Designing a minibinder against bacterial peptide deformylase

This site on bacterial peptide deformylase poses a mixed chemical problem: nonpolar side chains lie among acids, bases and exposed backbone. A binder has to cover the greasy patches while giving partners to the polar groups it takes out of water. All structures and binding effects here are computed, not measured, and may be mistaken.

The target sequence: MQNERNKAGSGEPQPMRKVLDCDSPILRKKSKPITKIDDDLIDLIKEMFVIMKTTAPKGIGFAAPQIGELIRLVVIDYGEGEMVFINPEILSREGECIYKEGCLSIPGLWADVKRAEKIRFACTNLRGKRVEGEATGILARVLQHEIDHLDGKLFTDYIEPGQEIELDEGVTLPKRFQEKLMKGDKK

The 66-residue starting binder: LGGRRWSEVAAEARRKVREYLSREEGYPLDAPLEFIPQAWAEEDGIDVVVYVIAPDGRRYLLDIHL

Modelled complex:
Amino acid sequence: MQNERNKAGSGEPQPMRKVLDCDSPILRKKSKPITKIDDDLIDLIKEMFVIMKTTAPKGIGFAAPQIGELIRLVVIDYGEGEMVFINPEILSREGECIYKEGCLSIPGLWADVKRAEKIRFACTNLRGKRVEGEATGILARVLQHEIDHLDGKLFTDYIEPGQEIELDEGVTLPKRFQEKLMKGDKK
Amino acid sequence: LGGRRWSEVAAEARRKVREYLSREEGYPLDAPLEFIPQAWAEEDGIDVVVYVIAPDGRRYLLDIHL
């Protein structure tokens, strides 16, 4: 909760939340809109950036459901600085491109995913005002990936039967994904 | 963002916030402030909203136009 700075060092530090893996049913639920922008939300945003920065490999996008919070909050940093998206919504999609994606909730799995090349989007700023923007390139890619999390979608949903995947050395997929992805069966 | 990179917009916003808070609240210009900025393009520039946490625990929500 609020840090007031008067918390003596005697208080226990809050443990950082852990990233949920792809077997967690929470990742398939739809997240609720954020209606209050308060200090607790700010603290959560900061925690999400810390978690994303400490993953191996370092995450570039992160959605609140991945730590068990079913709210429409996304954070992004792909090397241009920290970005926050509250209640992000895609308004339009244009073009297509293929990009190799990975996910903090499915460590060590990588696969090509087709998505829009350019998007228009809306979100809520820290004053609670609706704002709109456009994204291309890596930002468009990551934002589409993270917004899917808010709707209970995983990037592996786009992998076609028989499609080639990449696994990091020593990584074992959950059995559910192994059967689906390795058999080449249709979804 | 009007042809500007996010890193450049964020850096300029942080500088303006540091100057403002130093003048109005007395923080050193190099104080360890924490920033959470958002920006969007407007016809006449870039609007930025910055949430700031100062080292004494005070919190500010500031609007910057670039």

The binder lays three strands across the site, while the start of its first helix meets the target loop around E80. Each candidate mutates the baseline, meaning the best design so far, and mutated positions always belong to the binder.

1. R14K changes a helix residue with no steady target contact. Given this mutation, the candidate is expected to surpass the baseline in binding. The lysine makes no lasting contact either, so the interface offers no explanation. R14K is carried forward.

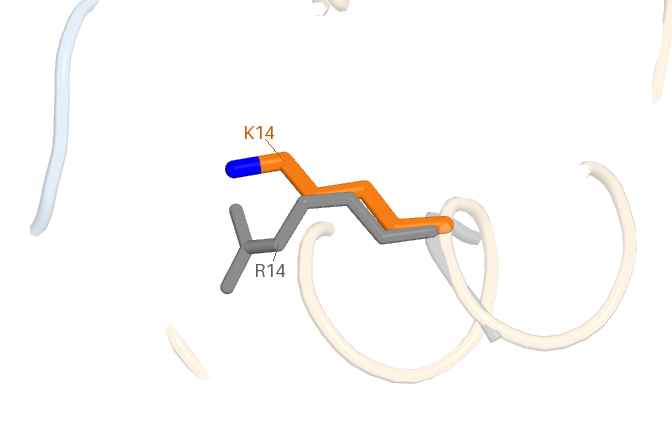
R14K, with the old side chain gray and the new one orange; target residues, blue in these close-ups, are too distant to appear. Only one of the repeated predictions is pictured each time, with dashes for its possible hydrogen bonds; the discussion ignores those that don't recur across predictions.

2. W40F + L61A shrinks two strand residues: W40 rests on target N125 and V131, while L61 lies against target L126 and R127. The pair is predicted to be strongly unfavorable for binding. F40 keeps both partners and adds target C123, but A61 retains only a backbone hydrogen bond to R127. Lost leucine packing is a plausible cause, though the smaller ring may also matter.

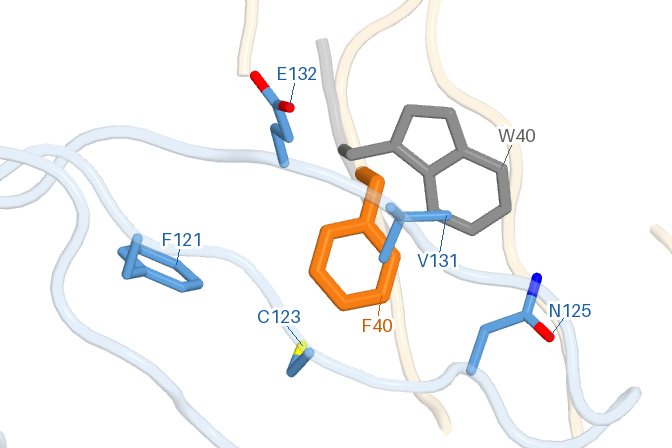
W40F beside target F121, C123, N125, V131 and E132.

3. L61E puts an acid in place of that same leucine, next to target L126 and R127. In the model, this candidate behaves as a severely compromised binder. E61 forms a salt bridge with R127 and still leans on it, but loses both the L126 contact and the backbone hydrogen bond. An exposed ion pair apparently cannot repay those losses.

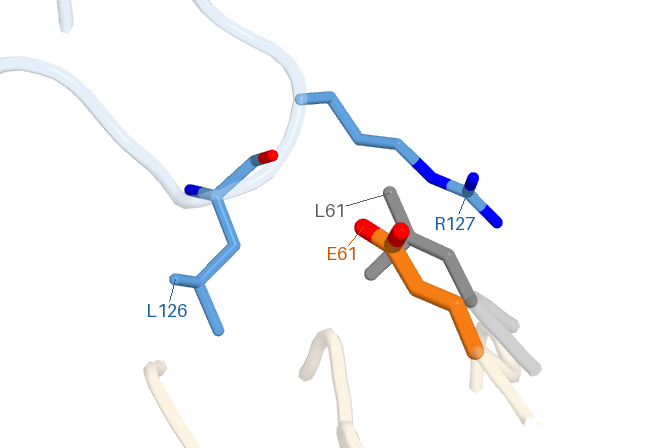
L61E with target L126 and R127.

4. G2K + P37I alters a loop glycine with no steady contact and a first-strand proline that grazes target E82. Relative to the baseline, predicted binding improves. Neither new residue adds a contact, although binder Q38 shifts a hydrogen bond from the backbone of target V84 to that of T124. Isoleucine suits a strand better than proline and may steady it, but the two mutations cannot be separated here. Both join the baseline.

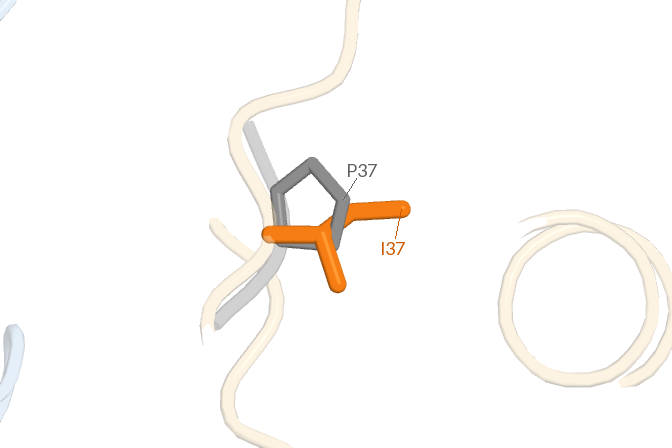
P37I, with no target residue near enough to draw.

5. W6K + Q38Y changes two well-connected residues. W6 covers target E80, G81 and M83 and hydrogen-bonds to the E82 backbone; Q38 bonds to the backbone of target T124 and L126 and nestles against N125 and L126. With these mutations, the candidate is expected to fall far short of the baseline. No reliable pose emerges, so new contacts cannot be read. Losing the broad indole, the amide or both may leave the binder poorly anchored.

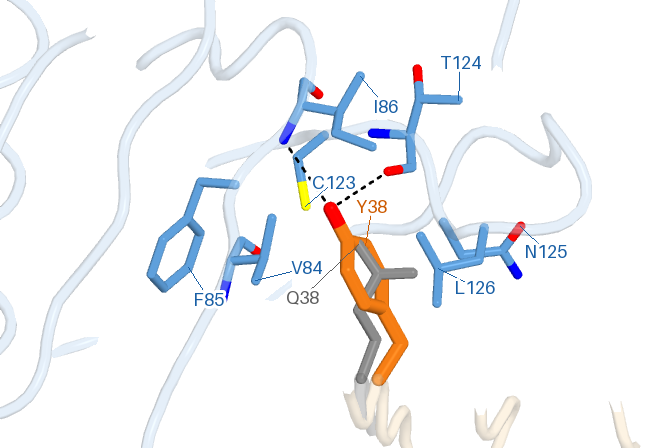
Q38Y among target V84, F85, I86 and C123 through L126.

6. S7R + Q38F replaces the same glutamine along with S7, which touches target E80 and hydrogen-bonds to it through side chain and backbone. The combination is computed to be roughly neutral for binding. R7 keeps the backbone link and packing but trades the side-chain bond for one to the target G79 backbone. F38 gives up hydrogen bonding and packs against target C123, N125, L126 and V131. Nonpolar contact may offset the lost bonds, unless R7 is compensating. The baseline stays.

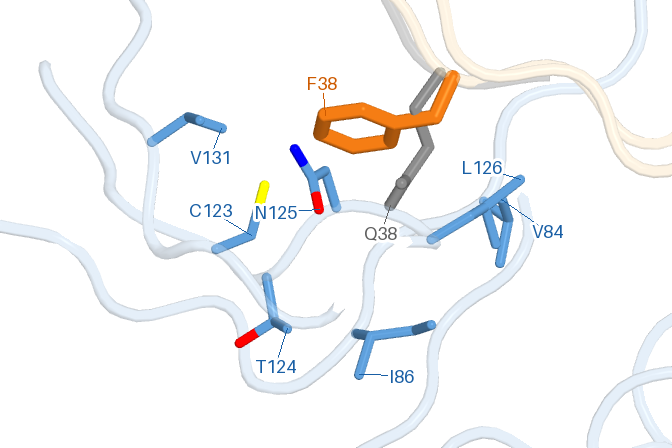
Q38F among target V84, I86, C123 through L126, and V131.

7. R5V + L61V removes a loop arginine paired with target E80 and shortens the leucine on target L126 and R127. The candidate is modelled as a weaker binder. V5 has no steady partner, and V61 holds R127 but no longer reaches L126. Either the missing salt bridge or the reduced packing could account for the decline.

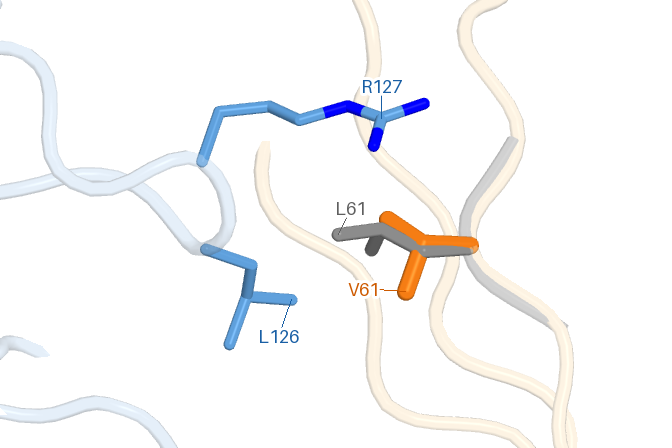
L61V next to target L126 and R127.

8. L61F + D63S enlarges that leucine and replaces its strand neighbor D63, which forms a salt bridge with target R127. Compared with the baseline, predicted binding deteriorates. F61 preserves the leucine's contacts, whereas S63 offers R127 only a hydrogen bond. This suggests that the charge at position 63 matters, although the ring may also fit less well.

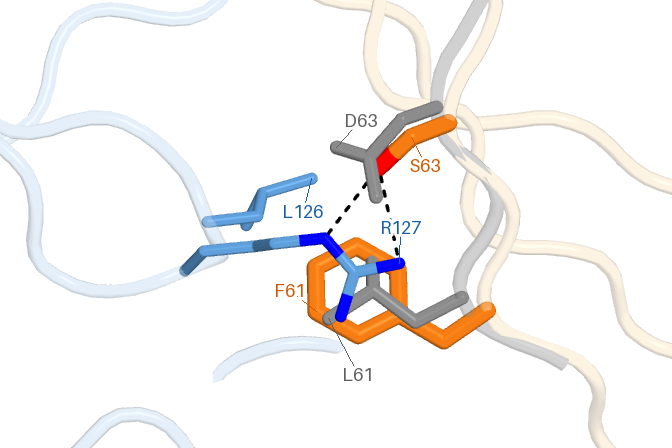
L61F + D63S with target L126 and R127.

9. I36Y + L61K changes the residues on two nonpolar patches: I36 sits on target I42, I45 and V84, and L61 on target L126 and R127. Given this pair, binding is expected to fall well below the baseline. Y36 leaves V84 and reaches target K46 and F49. K61 hydrogen-bonds to the L126 backbone but stops packing on that residue and brings a positive charge close to R127. Binder W6 and S7 also each lose a hydrogen bond to the target backbone, so repulsion and a shifted fit may both contribute.

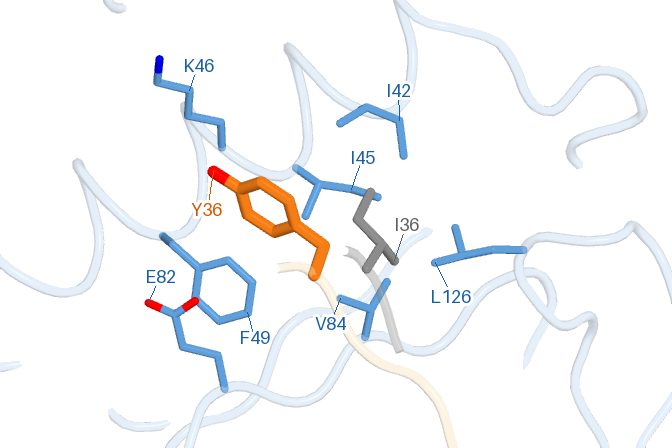
I36Y with target I42, I45, K46, F49, E82, V84 and L126.

10. E34R + I53Y alters both partners of target K46: E34 pairs with its charge and I53 packs against it. The change is predicted to be unfavorable for binding. R34 touches the lysine but sets like charges together, and Y53 hardly meets it. Turning attraction into repulsion probably hurts, as may the lost packing.

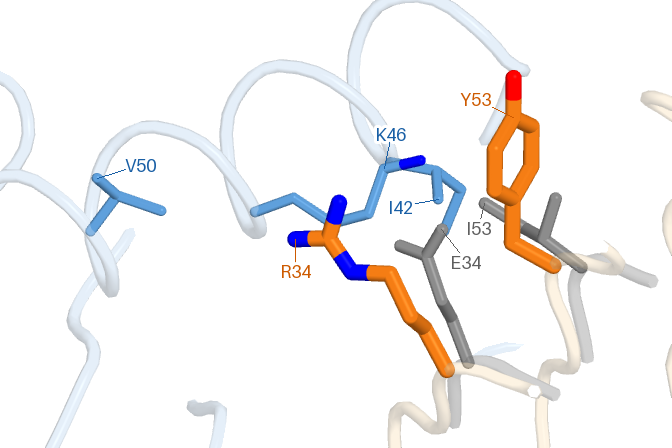
E34R + I53Y near target I42, K46 and V50.

11. I36A + Q38K trims the isoleucine on target I42, I45 and V84 and puts a charge in place of the amide bonded to the target T124 and L126 backbone. The candidate behaves computationally as a far poorer binder. Its placement is too uncertain to assign contacts. Alanine would leave the nonpolar patch uncovered, and lysine would be costly to bury, but neither effect is isolated.

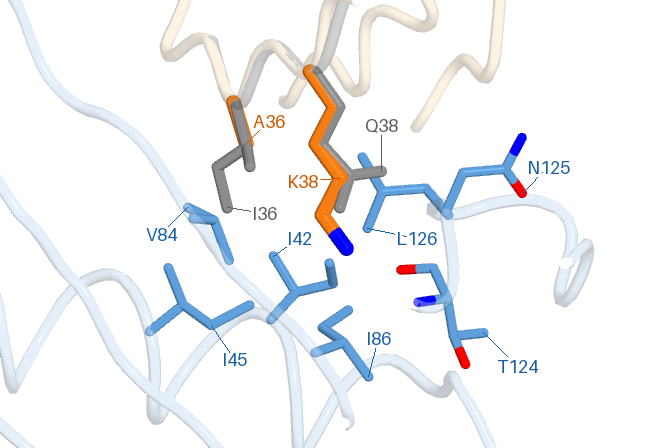
I36A + Q38K laid onto the earlier design's pose, with target I42, I45, V84, I86, T124, N125 and L126.

12. F35Q + R59Q replaces F35, which only brushes target E82, and R59, which lies against target D39 and forms salt bridges with D39 and D43. Relative to the baseline, predicted binding drops sharply. Q35 has no steady contact and Q59 scarcely reaches D39. Leaving the acidic end of that target helix without its arginine is the likeliest cause, though F35 could also support the binder's fold.

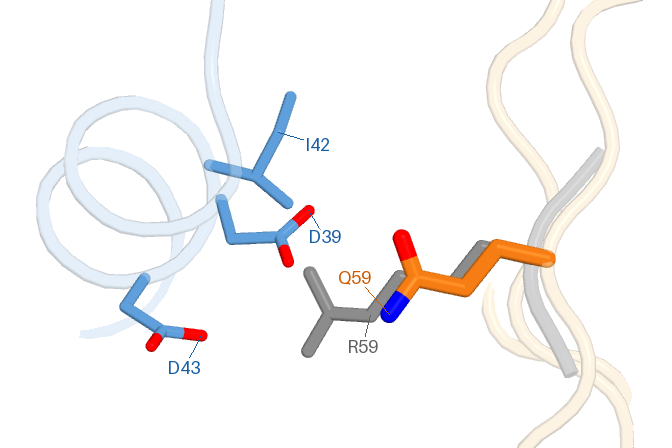
R59Q facing target D39, I42 and D43.

13. E34Q + I37Y neutralizes the acid paired with target K46 and enlarges a residue that skims target E82. This candidate is expected to fall short of the baseline. Q34 still touches K46 but has no salt bridge, while Y37 makes only glancing contact with target E82 and V84. Both replacements of E34 point toward a preference for negative charge, although each comes with a second mutation.

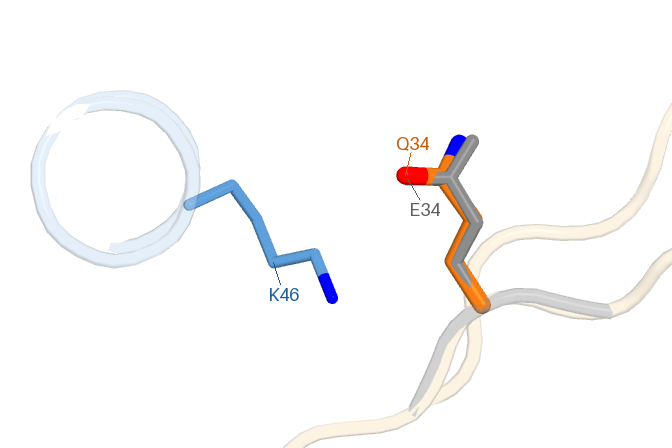
E34Q and target K46, with the old binder laid onto the new pose.

14. V9I + Y51H changes a helix valine with no steady target contact and a second-strand tyrosine that rests on target I42 and hydrogen-bonds to D39. The pair is predicted to be favorable for binding. I9 makes no steady contact, and H51 keeps I42 while losing the hydrogen bond. The contacts do not explain the gain; better packing within the binder is one possibility. Both mutations are carried forward.

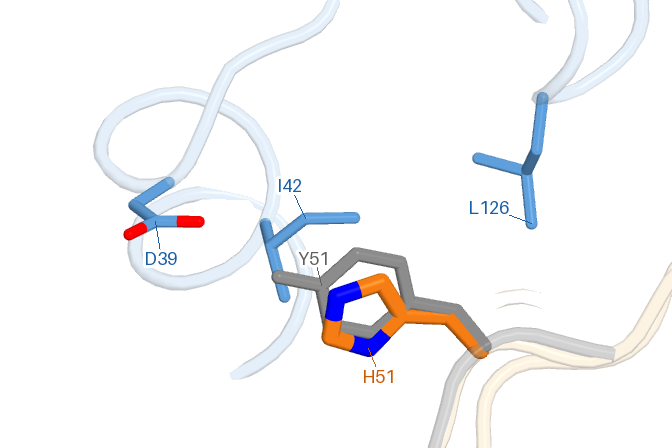
Y51H beside target D39, I42 and L126.

15. Q38D + L61V shortens Q38, now bonded to the backbone of target V84, T124 and L126, and the leucine on target L126 and R127. The candidate is modelled as a compromised binder. D38 retains its packing but only the L126 hydrogen bond, and V61 merely touches R127. Binder W40 also shifts from target N125 toward F85 and F121. Aspartate cannot donate hydrogen bonds as an amide does, which may compound the lost leucine packing.

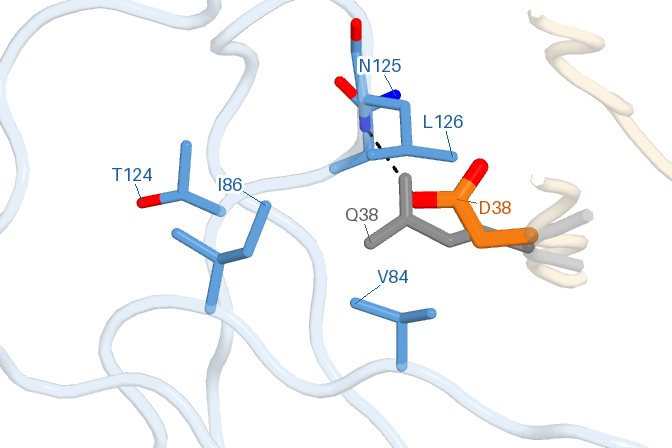
Q38D among target V84, I86, T124, N125 and L126.

16. F35M + I37P changes two residues at the fringe of target E82, restoring the original proline. Against the baseline, predicted binding declines. M35 has no steady contact and P37 still only grazes E82. Binder E42 gains a salt bridge with target K129, but binder I36 loses target I42 and binder Q38 loses its bond to target T124. Proline may distort the strand between these two residues, consistent with candidate 4, though F35M could share the blame.

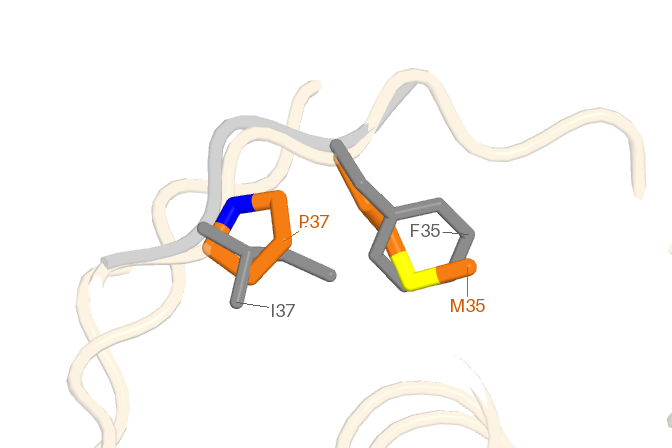
F35M + I37P, with no target residue close enough to show.

17. S22A changes a helix serine with no steady target contact. Given this mutation, the candidate is expected to roughly equal the baseline in binding. A22 likewise has no partner, and binder Q38 picks up packing on target V84 to no evident benefit. The mutation is not kept.

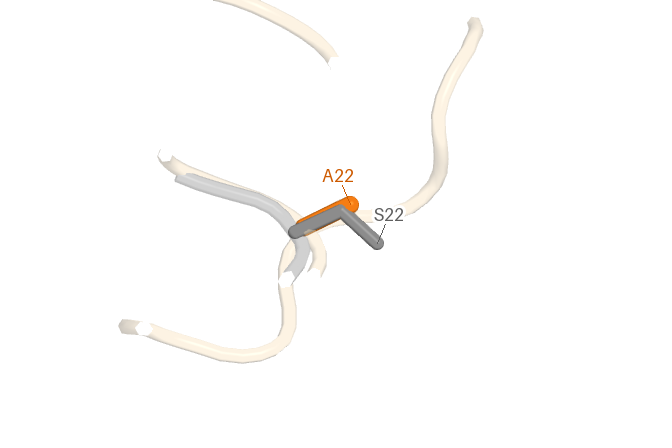
S22A, with no target residue within drawing range.

The best design is candidate 14, carrying G2K + V9I + R14K + P37I + Y51H. It is predicted to bind far better than the start, with a confidently modelled interface.

Its sequence: LKGRRWSEIAAEAKRKVREYLSREEGYPLDAPLEFIIQAWAEEDGIDVVVHVIAPDGRRYLLDIHL

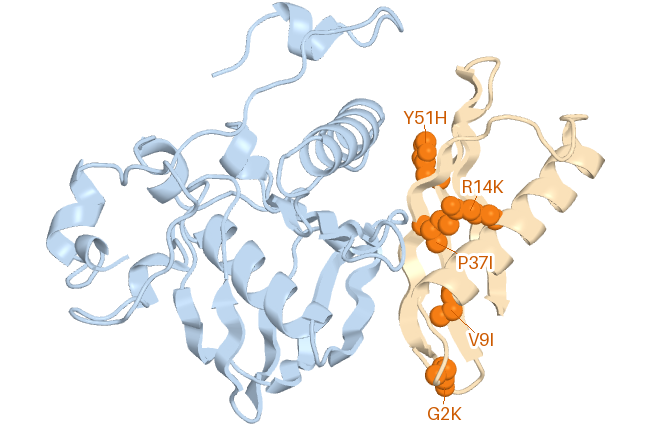
The final complex, with the target pale blue, the binder pale orange and side chains that differ from the start as orange spheres.

For this target, the predictions favor nonpolar packing bordered by matched charges, though most of the evidence comes from paired mutations. On the binder, keep I36 on target I42, I45 and V84, and L61 on target L126 and R127; every candidate replacing either is predicted to bind worse. Aromatic W6 covers the target's E80 loop and W40 its V131, while H51 and I53 rest on target I42 and K46. Position 38 suits a glutamine that bonds to the target backbone, with phenylalanine tolerated alongside S7R.

Around these, the predictions favor binder arginines at 5 and 59, facing target E80 and the D39 and D43 pair, and binder acids at 34 and 63, facing target K46 and R127. Avoid neutralizing or reversing those charges, putting charge at 38 or 61, or placing proline at 37. The predicted gains come from mutations that add no target contact of their own, so the residues supporting the interface deserve attention too.